Researcher: The surface this 63-residue minibinder covers is a patch of helices and adjoining loops on a bacterial two-component transcriptional regulator of the LuxR family.

The target sequence is: MSLDTRYPLNLPANAPPLRVLIVEDDPMMQLGLEQSLMAHPQLEIVGQAEDGYLGVQAALQLKPDLVVMDIGLPRLDGIAATQQIKAALPATHVVMLTSHQTETEIIAALSSGADAYCIKGASVERLLSAIAAAVDGAAYLDPQIARRVIDNLKPPAPTSNNANLSARELEVLKLMVDGLSNPEIAEKLYLSPNTIKTHVRGIMNKLAVDDRVQAAVVALRSGLV

The starting binder is: DMNIIEVAGKKYPLDDVIERLKGYPREFALIQFNVLKNVLEEEYGKDSEEYKYKIKRLEEVFQ

The predicted pose of the binder on its target:
């Protein structure tokens, strides 16, 4: 396997593999995900869990680089599990898998704080792209999720609801919605990655959101981009 | 039961598994098929009537 050249993993040539925890209650899906990811040499599956409670415990114990998290888990759902993991392990990335089909379910999934969102059962290429984006700090929404968000949102508010974003912050926000990572945004705008991090923080503060995916959702819903 | 596949203690109706695989992109469906083939082989053996029947049914996904 190789990643799509548009969304490669940004690992140094000699870096150890990313340590991955899979949290999925369906044994058939669990084995399929495991098999799909095991073929990728930059990933190492370090654990598996069958519900959200065990997933959080495994994450705290293993401190993985990445968690592939199903949303519809027994005991503790994937939204709540993601929130607990992100609170305790801010450096751990989470890719959320969702099979939810209604606008309400899609919006609920987007509140989890995950770094990327992908349709459960999507192609291996899409899953790997979501993983690559999460590691690079990009906001990634599976195209099917993004289309449903756009198609089912109320009309965007008038531009007077811009939340006092500067012209540069709007440029950064547009690129965030397009799925570019902070280094990619920095390269495109001829700024340092640290400067982009400052702009992203300012955007999130002004939009009153807690993460990049929420910022992208607000931008789309309000017509800022 | 000829109409059930069991994976890690969970029972799946065979017709539901087939429908599920038909809904996946081809690459992922093939991965799932190979996983299920290994599970069935370990449970029943390649020469069993249950293995042969269930594999033939699962192959319908790719026809």
């Amino acid at each position: 396997m190789s990643l799509d050249t548009r969304y490669p993993l940004n690992l140094p040539a000699n870096a150890p593999p990313l340590r991955v925890l899979i949290v999925e209650d369906d044994p058939m899906m669990q084995l399929g995900l495991e098999q799909s990811l095991m073929a990728h040499p930059q990933l190492e599956i370090v654990g598996q869990a069958e519900d959200g409670y065990l997933g959080v415990q495994a994450a705290l114990q293993l401190k993985p680089d990445l968690v592939v998290m199903d949303i519809g888990l027994p005991r503790l759902d994937g939204i709540a599990a993601t929130q607990q993991i992100k609170a305790a392990l801010p450096a751990t990335h989470v890719v959320m898998l969702t099979s939810h089909q209604t606008e309400t379910e899609i919006i609920a999934a987007l509140s989890s704080g995950a770094d990327a969102y992908c349709i459960k059962g999507a192609s291996v290429e899409r899953l790997l792209s979501a993983i690559a984006a999460a590691v690079d700090g990009a906001a990634y929404l599976d195209p099917q999720i993004a289309r449903r968000v756009i198609d089912n949102l109320k009309p965007p508010a008038p531009t007077s609801n811009n939340a006092n974003l500067s012209a540069r912050e709007l440029e950064v926000l547009k690129l965030m919605v397009d799925g570019l990572s902070n280094p990619e945004i920095a390269e495109k705008l001829y700024l340092s990655p640290n400067t982009i991090k400052t702009h992203v923080r300012g955007i999130m503060n002004k939009l009153a959101v807690d993460d990049r995916v929420q910022a992208a959702v607000v931008a789309l819903r309000s017509g800022l981009v | 039961d000829m109409n059930i596949i069991e994976v890690a203690g969970k029972k799946y109706p065979l017709d539901d598994v087939i429908e599920r695989l038909k809904g996946y992109p081809r690459e992922f469906a093939l991965i799932q098929f190979n996983v299920l083939k290994n599970v069935l082989e370990e449970e029943y053996g390649k020469d069993s009537e249950e293995y042969k029947y269930k594999i033939k049914r699962l192959e319908e996904v790719f026809q």

Modeller: The binder's second helix lies across that patch, from target Met28 to Ser36 and over to Val124, while its strands and first helix meet target Asp26, Pro27 and Met28. All the structures and binding effects discussed here are computed predictions, not measurements.

Researcher: Does changing binder leucine 36 to histidine retain, exceed or fall short of the starting design's binding?

Modeller: It is predicted to fall short. Leu36, on the second helix, rests against target Met28, and the histidine mutant has no dependable docked position. A polar ring is probably a poor partner for methionine's greasy side chain. The starting design remains the current lead.

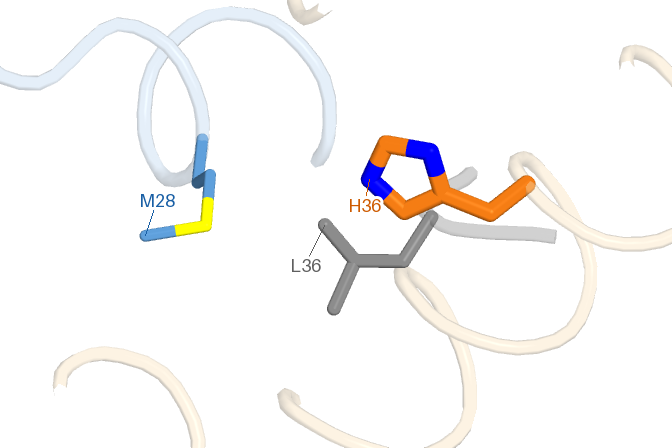
Leucine 36 to histidine beside target Met28, with the old side chain gray, the new one orange and the target's residues blue. Only one of the repeated predictions is pictured each time, with dashes for its possible hydrogen bonds; the text goes by what most predictions agree on, which may be fewer bonds.

Researcher: Could glutamate 27 to alanine give the binder a tighter hold?

Modeller: No, the predicted hold is looser. Glu27, early in the second helix, touches target Val124. With alanine, the binder's placement becomes uncertain. A methyl group offers neither glutamate's reach nor its charge, and either loss could matter.

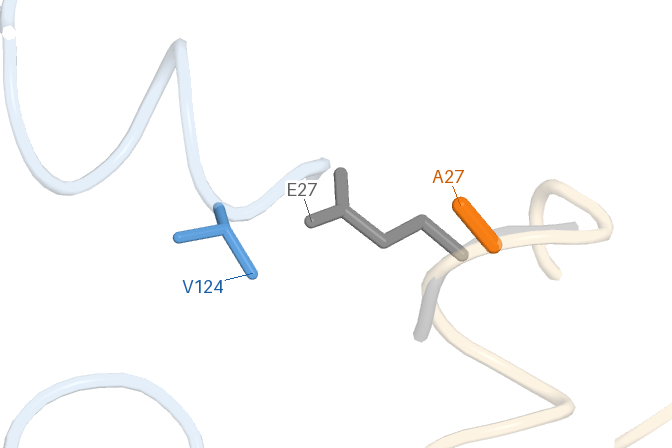
Glutamate 27 to alanine, laid onto the current lead's pose, with target Val124.

Researcher: Could glutamate 27 to leucine cost the binder some grip?

Modeller: Yes, the modelled grip loosens. Leucine might seem a natural replacement beside hydrophobic target Val124, yet no convincing complex emerges. Taken with alanine, this suggests that the acidic group contributes something a hydrocarbon cannot supply.

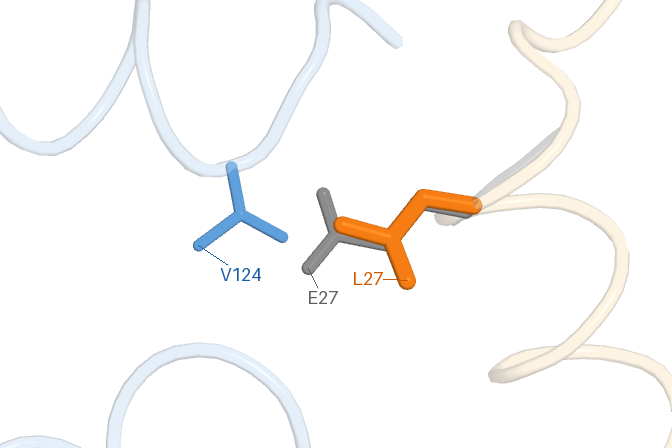
Glutamate 27 to leucine, overlaid on the current lead's pose, with target Val124.

Researcher: What's the binding verdict on glutamine 32 to tyrosine?

Modeller: Unfavorable, with weaker binding predicted. Gln32, in the middle of the binder's second helix, lies against target Met28 and hydrogen-bonds to its backbone. The mutant cannot be placed reliably. Tyrosine's rigid ring probably crowds this spot and holds its hydroxyl too far out to replace that bond.

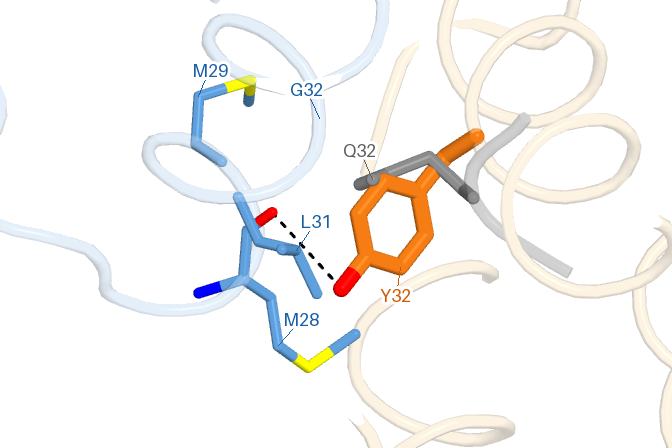
Glutamine 32 to tyrosine among target Met28, Met29, Leu31 and Gly32.

Researcher: Pick the word for binding after arginine 20 to tyrosine: stronger or weaker?

Modeller: Weaker, by prediction. From the binder's first helix, Arg20 forms a salt bridge with target Asp26 and leans on target Met28. The tyrosine mutant has no well-defined binding mode, plausibly because a neutral side chain cannot restore the charge pairing.

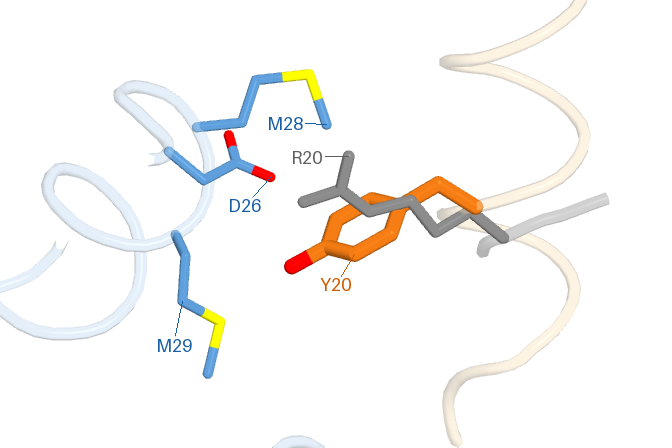
Arginine 20 to tyrosine near target Asp26, Met28 and Met29.

Researcher: Does arginine 20 to tryptophan make this a better binder?

Modeller: No, a worse one is predicted, and its docking is unresolved. Tryptophan could in principle cover target Met28, but it has no positive charge for target Asp26. Both aromatic mutants suggest that extra surface is a poor trade for the salt bridge.

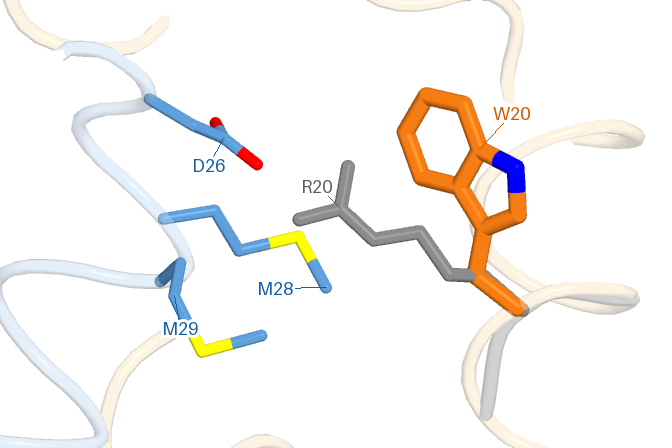
Arginine 20 to tryptophan, laid onto the current lead's pose, with target Asp26, Met28 and Met29.

Researcher: Does glutamine 32 to threonine match, exceed or fall short of the current lead?

Modeller: Its computed binding falls short, with no trustworthy arrangement on the target. Threonine is polar, but probably too short to reach the backbone of target Met28 as glutamine does. Branching close to the main chain also makes it less comfortable in a helix.

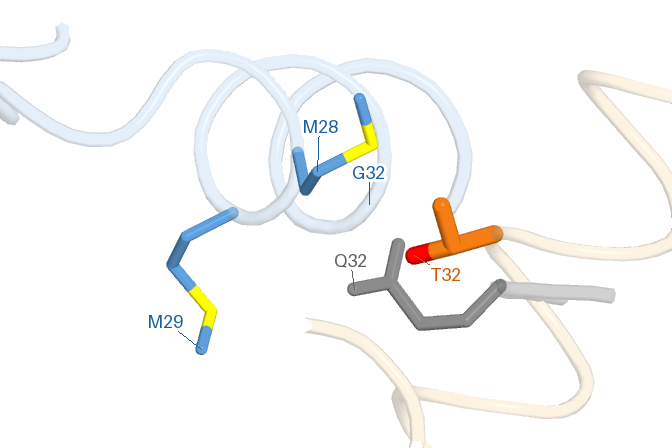
Glutamine 32 to threonine beside target Met28, Met29 and Gly32.

Researcher: Could isoleucine 31 to serine tighten the hold?

Modeller: No, a looser hold is expected. Ile31, on the binder's second helix, fits against Gln35 and Ser36 of the target helix, whereas the serine mutant finds no clear seat. Although those neighbors are polar, isoleucine's nonpolar bulk probably fills the space between the helices better than a small hydroxyl side chain.

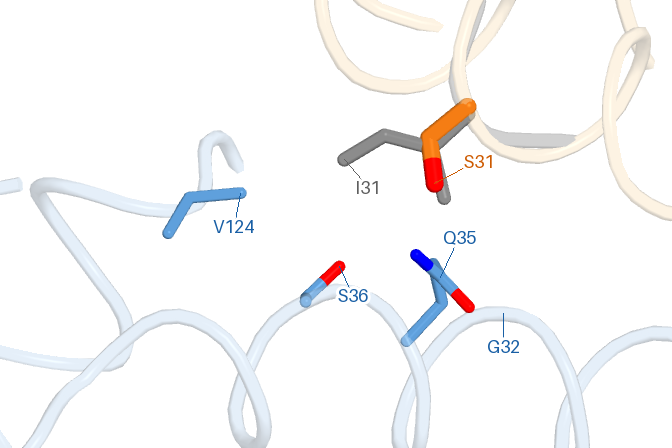
Isoleucine 31 to serine, overlaid on the current lead's pose, with target Gly32, Gln35, Ser36 and Val124.

Researcher: Could leucine 36 to phenylalanine cost some grip?

Modeller: Yes, the predicted grip loosens. Leucine's contact with target Met28 gives way to an uncertain complex. Phenylalanine is hydrophobic too, so polarity alone cannot explain both changes at this position. Its ring and histidine's may simply fit less well than leucine's branched shape.

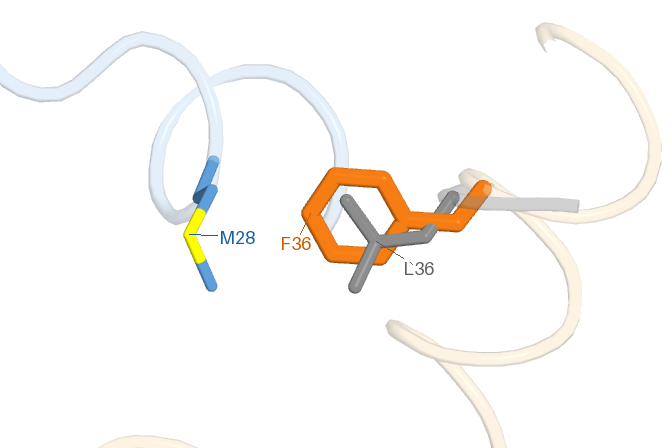
Leucine 36 to phenylalanine beside target Met28.

Researcher: What's the verdict on valine 17 to arginine?

Modeller: Unfavorable: computed binding is weaker. Val17, on the binder's first helix, is among the side chains surrounding target Met28. With arginine, no reliable bound structure appears. A long, charged residue probably overfills a space suited to a compact, nonpolar one.

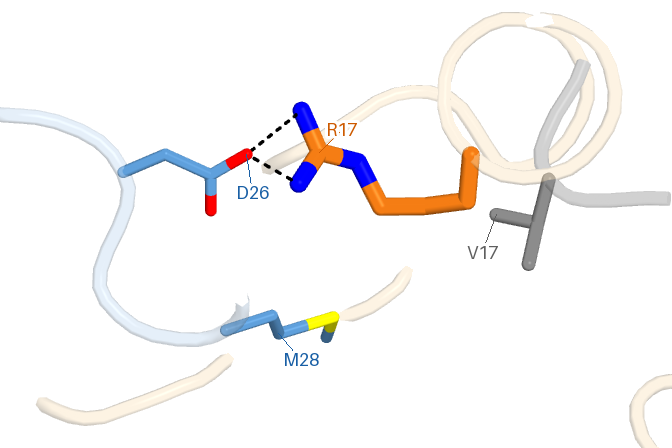
Valine 17 to arginine near target Asp26 and Met28.

Researcher: Is binding stronger or weaker with tyrosine 24 to phenylalanine?

Modeller: Neither, it is predicted to be about equal. Tyr24 sits in a binder loop against target Gly121, and phenylalanine keeps that contact. The ring seems to do the work, with little help from the hydroxyl. The change is not carried forward, so the current lead is still the starting design.

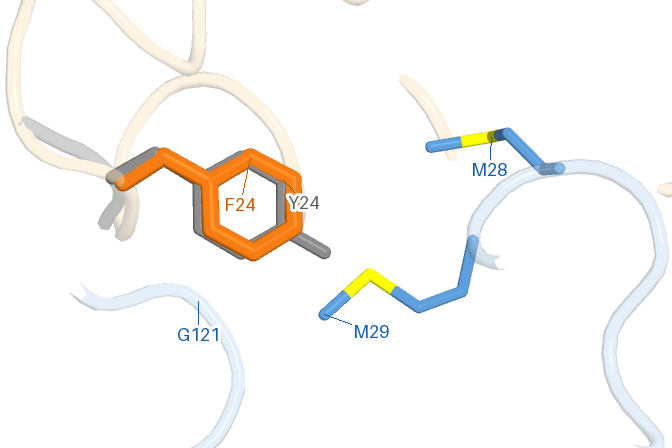
Tyrosine 24 to phenylalanine with target Met28, Met29 and Gly121.

Researcher: Does glutamine 32 to aspartate make a better binder?

Modeller: No, it is modelled as a worse one, with no settled position on the target. Aspartate is shorter, negatively charged and lacks glutamine's hydrogen-bond donor. Together with tyrosine and threonine, it suggests that bonding to the backbone of target Met28 depends on glutamine's particular length and amide group.

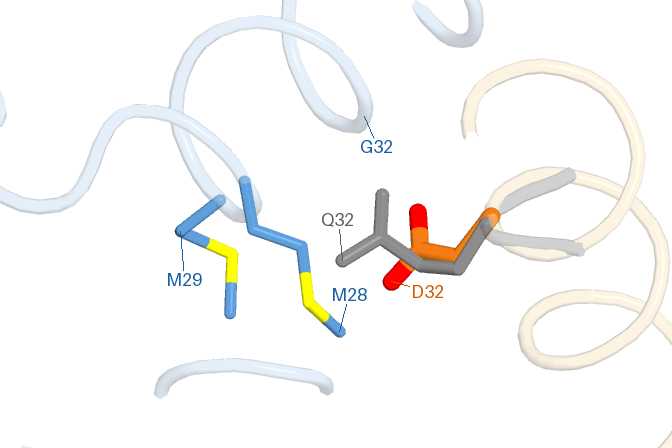
Glutamine 32 to aspartate, laid onto the current lead's pose, with target Met28, Met29 and Gly32.

Researcher: Does alanine 8 to lysine retain, exceed or fall short of the current lead's binding?

Modeller: It is predicted to exceed it by a wide margin. Ala8, in the loop between the binder's strands, touches only target Pro27. Lysine keeps that contact, extends to target Leu31 and hydrogen-bonds to target Gln30. The gain probably draws on both parts of lysine, a long hydrocarbon stem for packing and an amino tip for bonding. This mutant becomes the current lead.

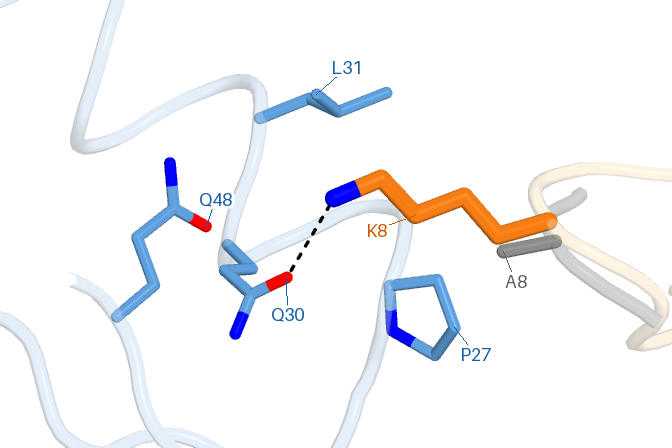
Alanine 8 to lysine among target Pro27, Gln30, Leu31 and Gln48.

Researcher: With Lys8 in place, could proline 13 to aspartate give a tighter hold?

Modeller: Yes, the predicted hold is tighter. Position 13 lies on the binder's second strand, where neither residue keeps a consistent contact with the target. Elsewhere, binder Ile31 now also meets target Gly32, but the contacts do not directly explain the gain. Removing proline may let the strand adopt a more favorable shape. Asp13 joins Lys8 in the current lead.

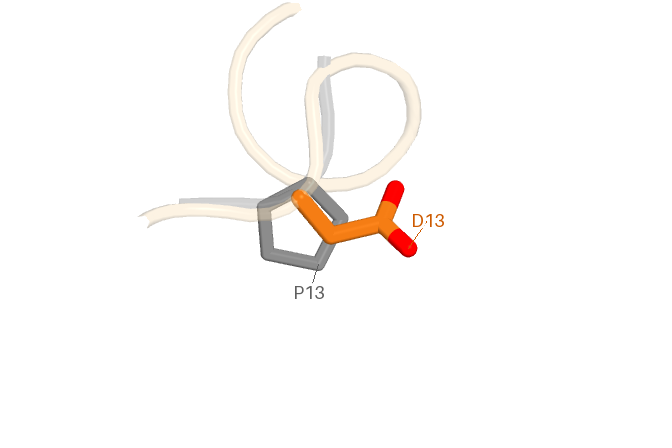
Proline 13 to aspartate, with no target residue near enough to be drawn.

Researcher: Could glutamate 27 to aspartate cost that design some grip?

Modeller: No, the modelled grip tightens. Like glutamate, binder Asp27 touches target Val124, but it also meets target Ser123 and hydrogen-bonds to the Val124 backbone. Val124 begins a helix, where exposed backbone NH groups often welcome a carboxylate. The shorter side chain seems to position that group better, whereas alanine and leucine lack it altogether. This change is kept.

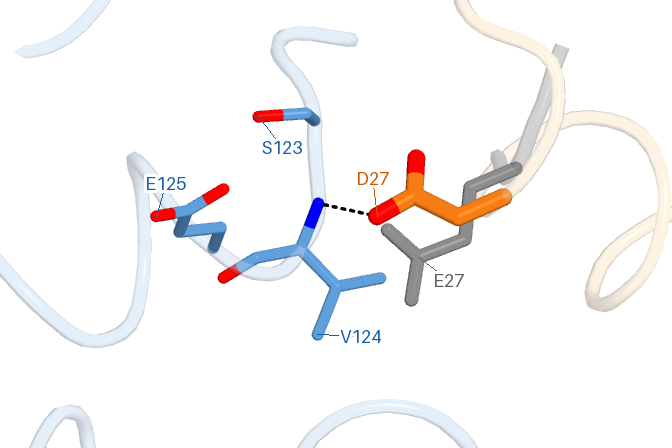
Glutamate 27 to aspartate beside target Ser123, Val124 and Glu125.

Researcher: Which design ranks best overall?

Modeller: The one combining alanine 8 to lysine, proline 13 to aspartate and glutamate 27 to aspartate. Its predicted binding is far better than the starting design's, and its interface is modelled with confidence.

Its sequence is: DMNIIEVKGKKYDLDDVIERLKGYPRDFALIQFNVLKNVLEEEYGKDSEEYKYKIKRLEEVFQ

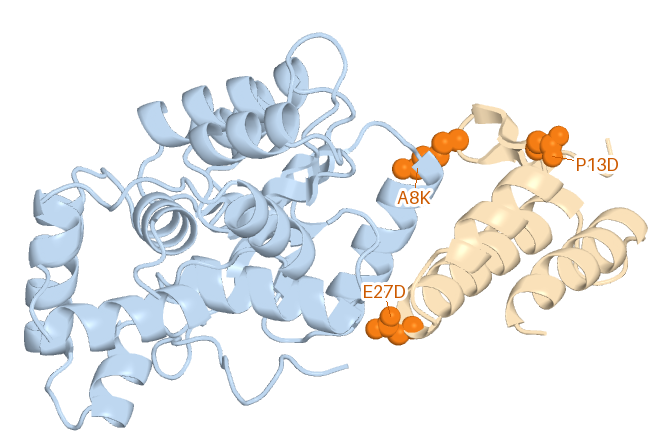
The whole final complex, with the target pale blue, the binder pale orange and the side chains that differ from the start as orange spheres.

Researcher: What does this target want from a binder?

Modeller: The predictions favor a close fit around target Met28: compact aliphatic side chains at binder positions 17 and 36, glutamine at 32 to bond with the target backbone, and arginine at 20 to pair with target Asp26. Binder Ile31 supplies bulk against the target helix, and either tyrosine or phenylalanine serves at 24. Binder Tyr12, Phe28 and Val35 also line the interface, though no mutant tests them.

Toward the edges, the predictions favor lysine at binder position 8, reaching target Gln30 and Leu31, and aspartate at 27 for the backbone of target Val124. Away from the contact surface, they prefer aspartate to proline at 13. They argue against rings at 20, 32 or 36, arginine at 17, short polar residues at 31 or 32, and giving up the acid at 27.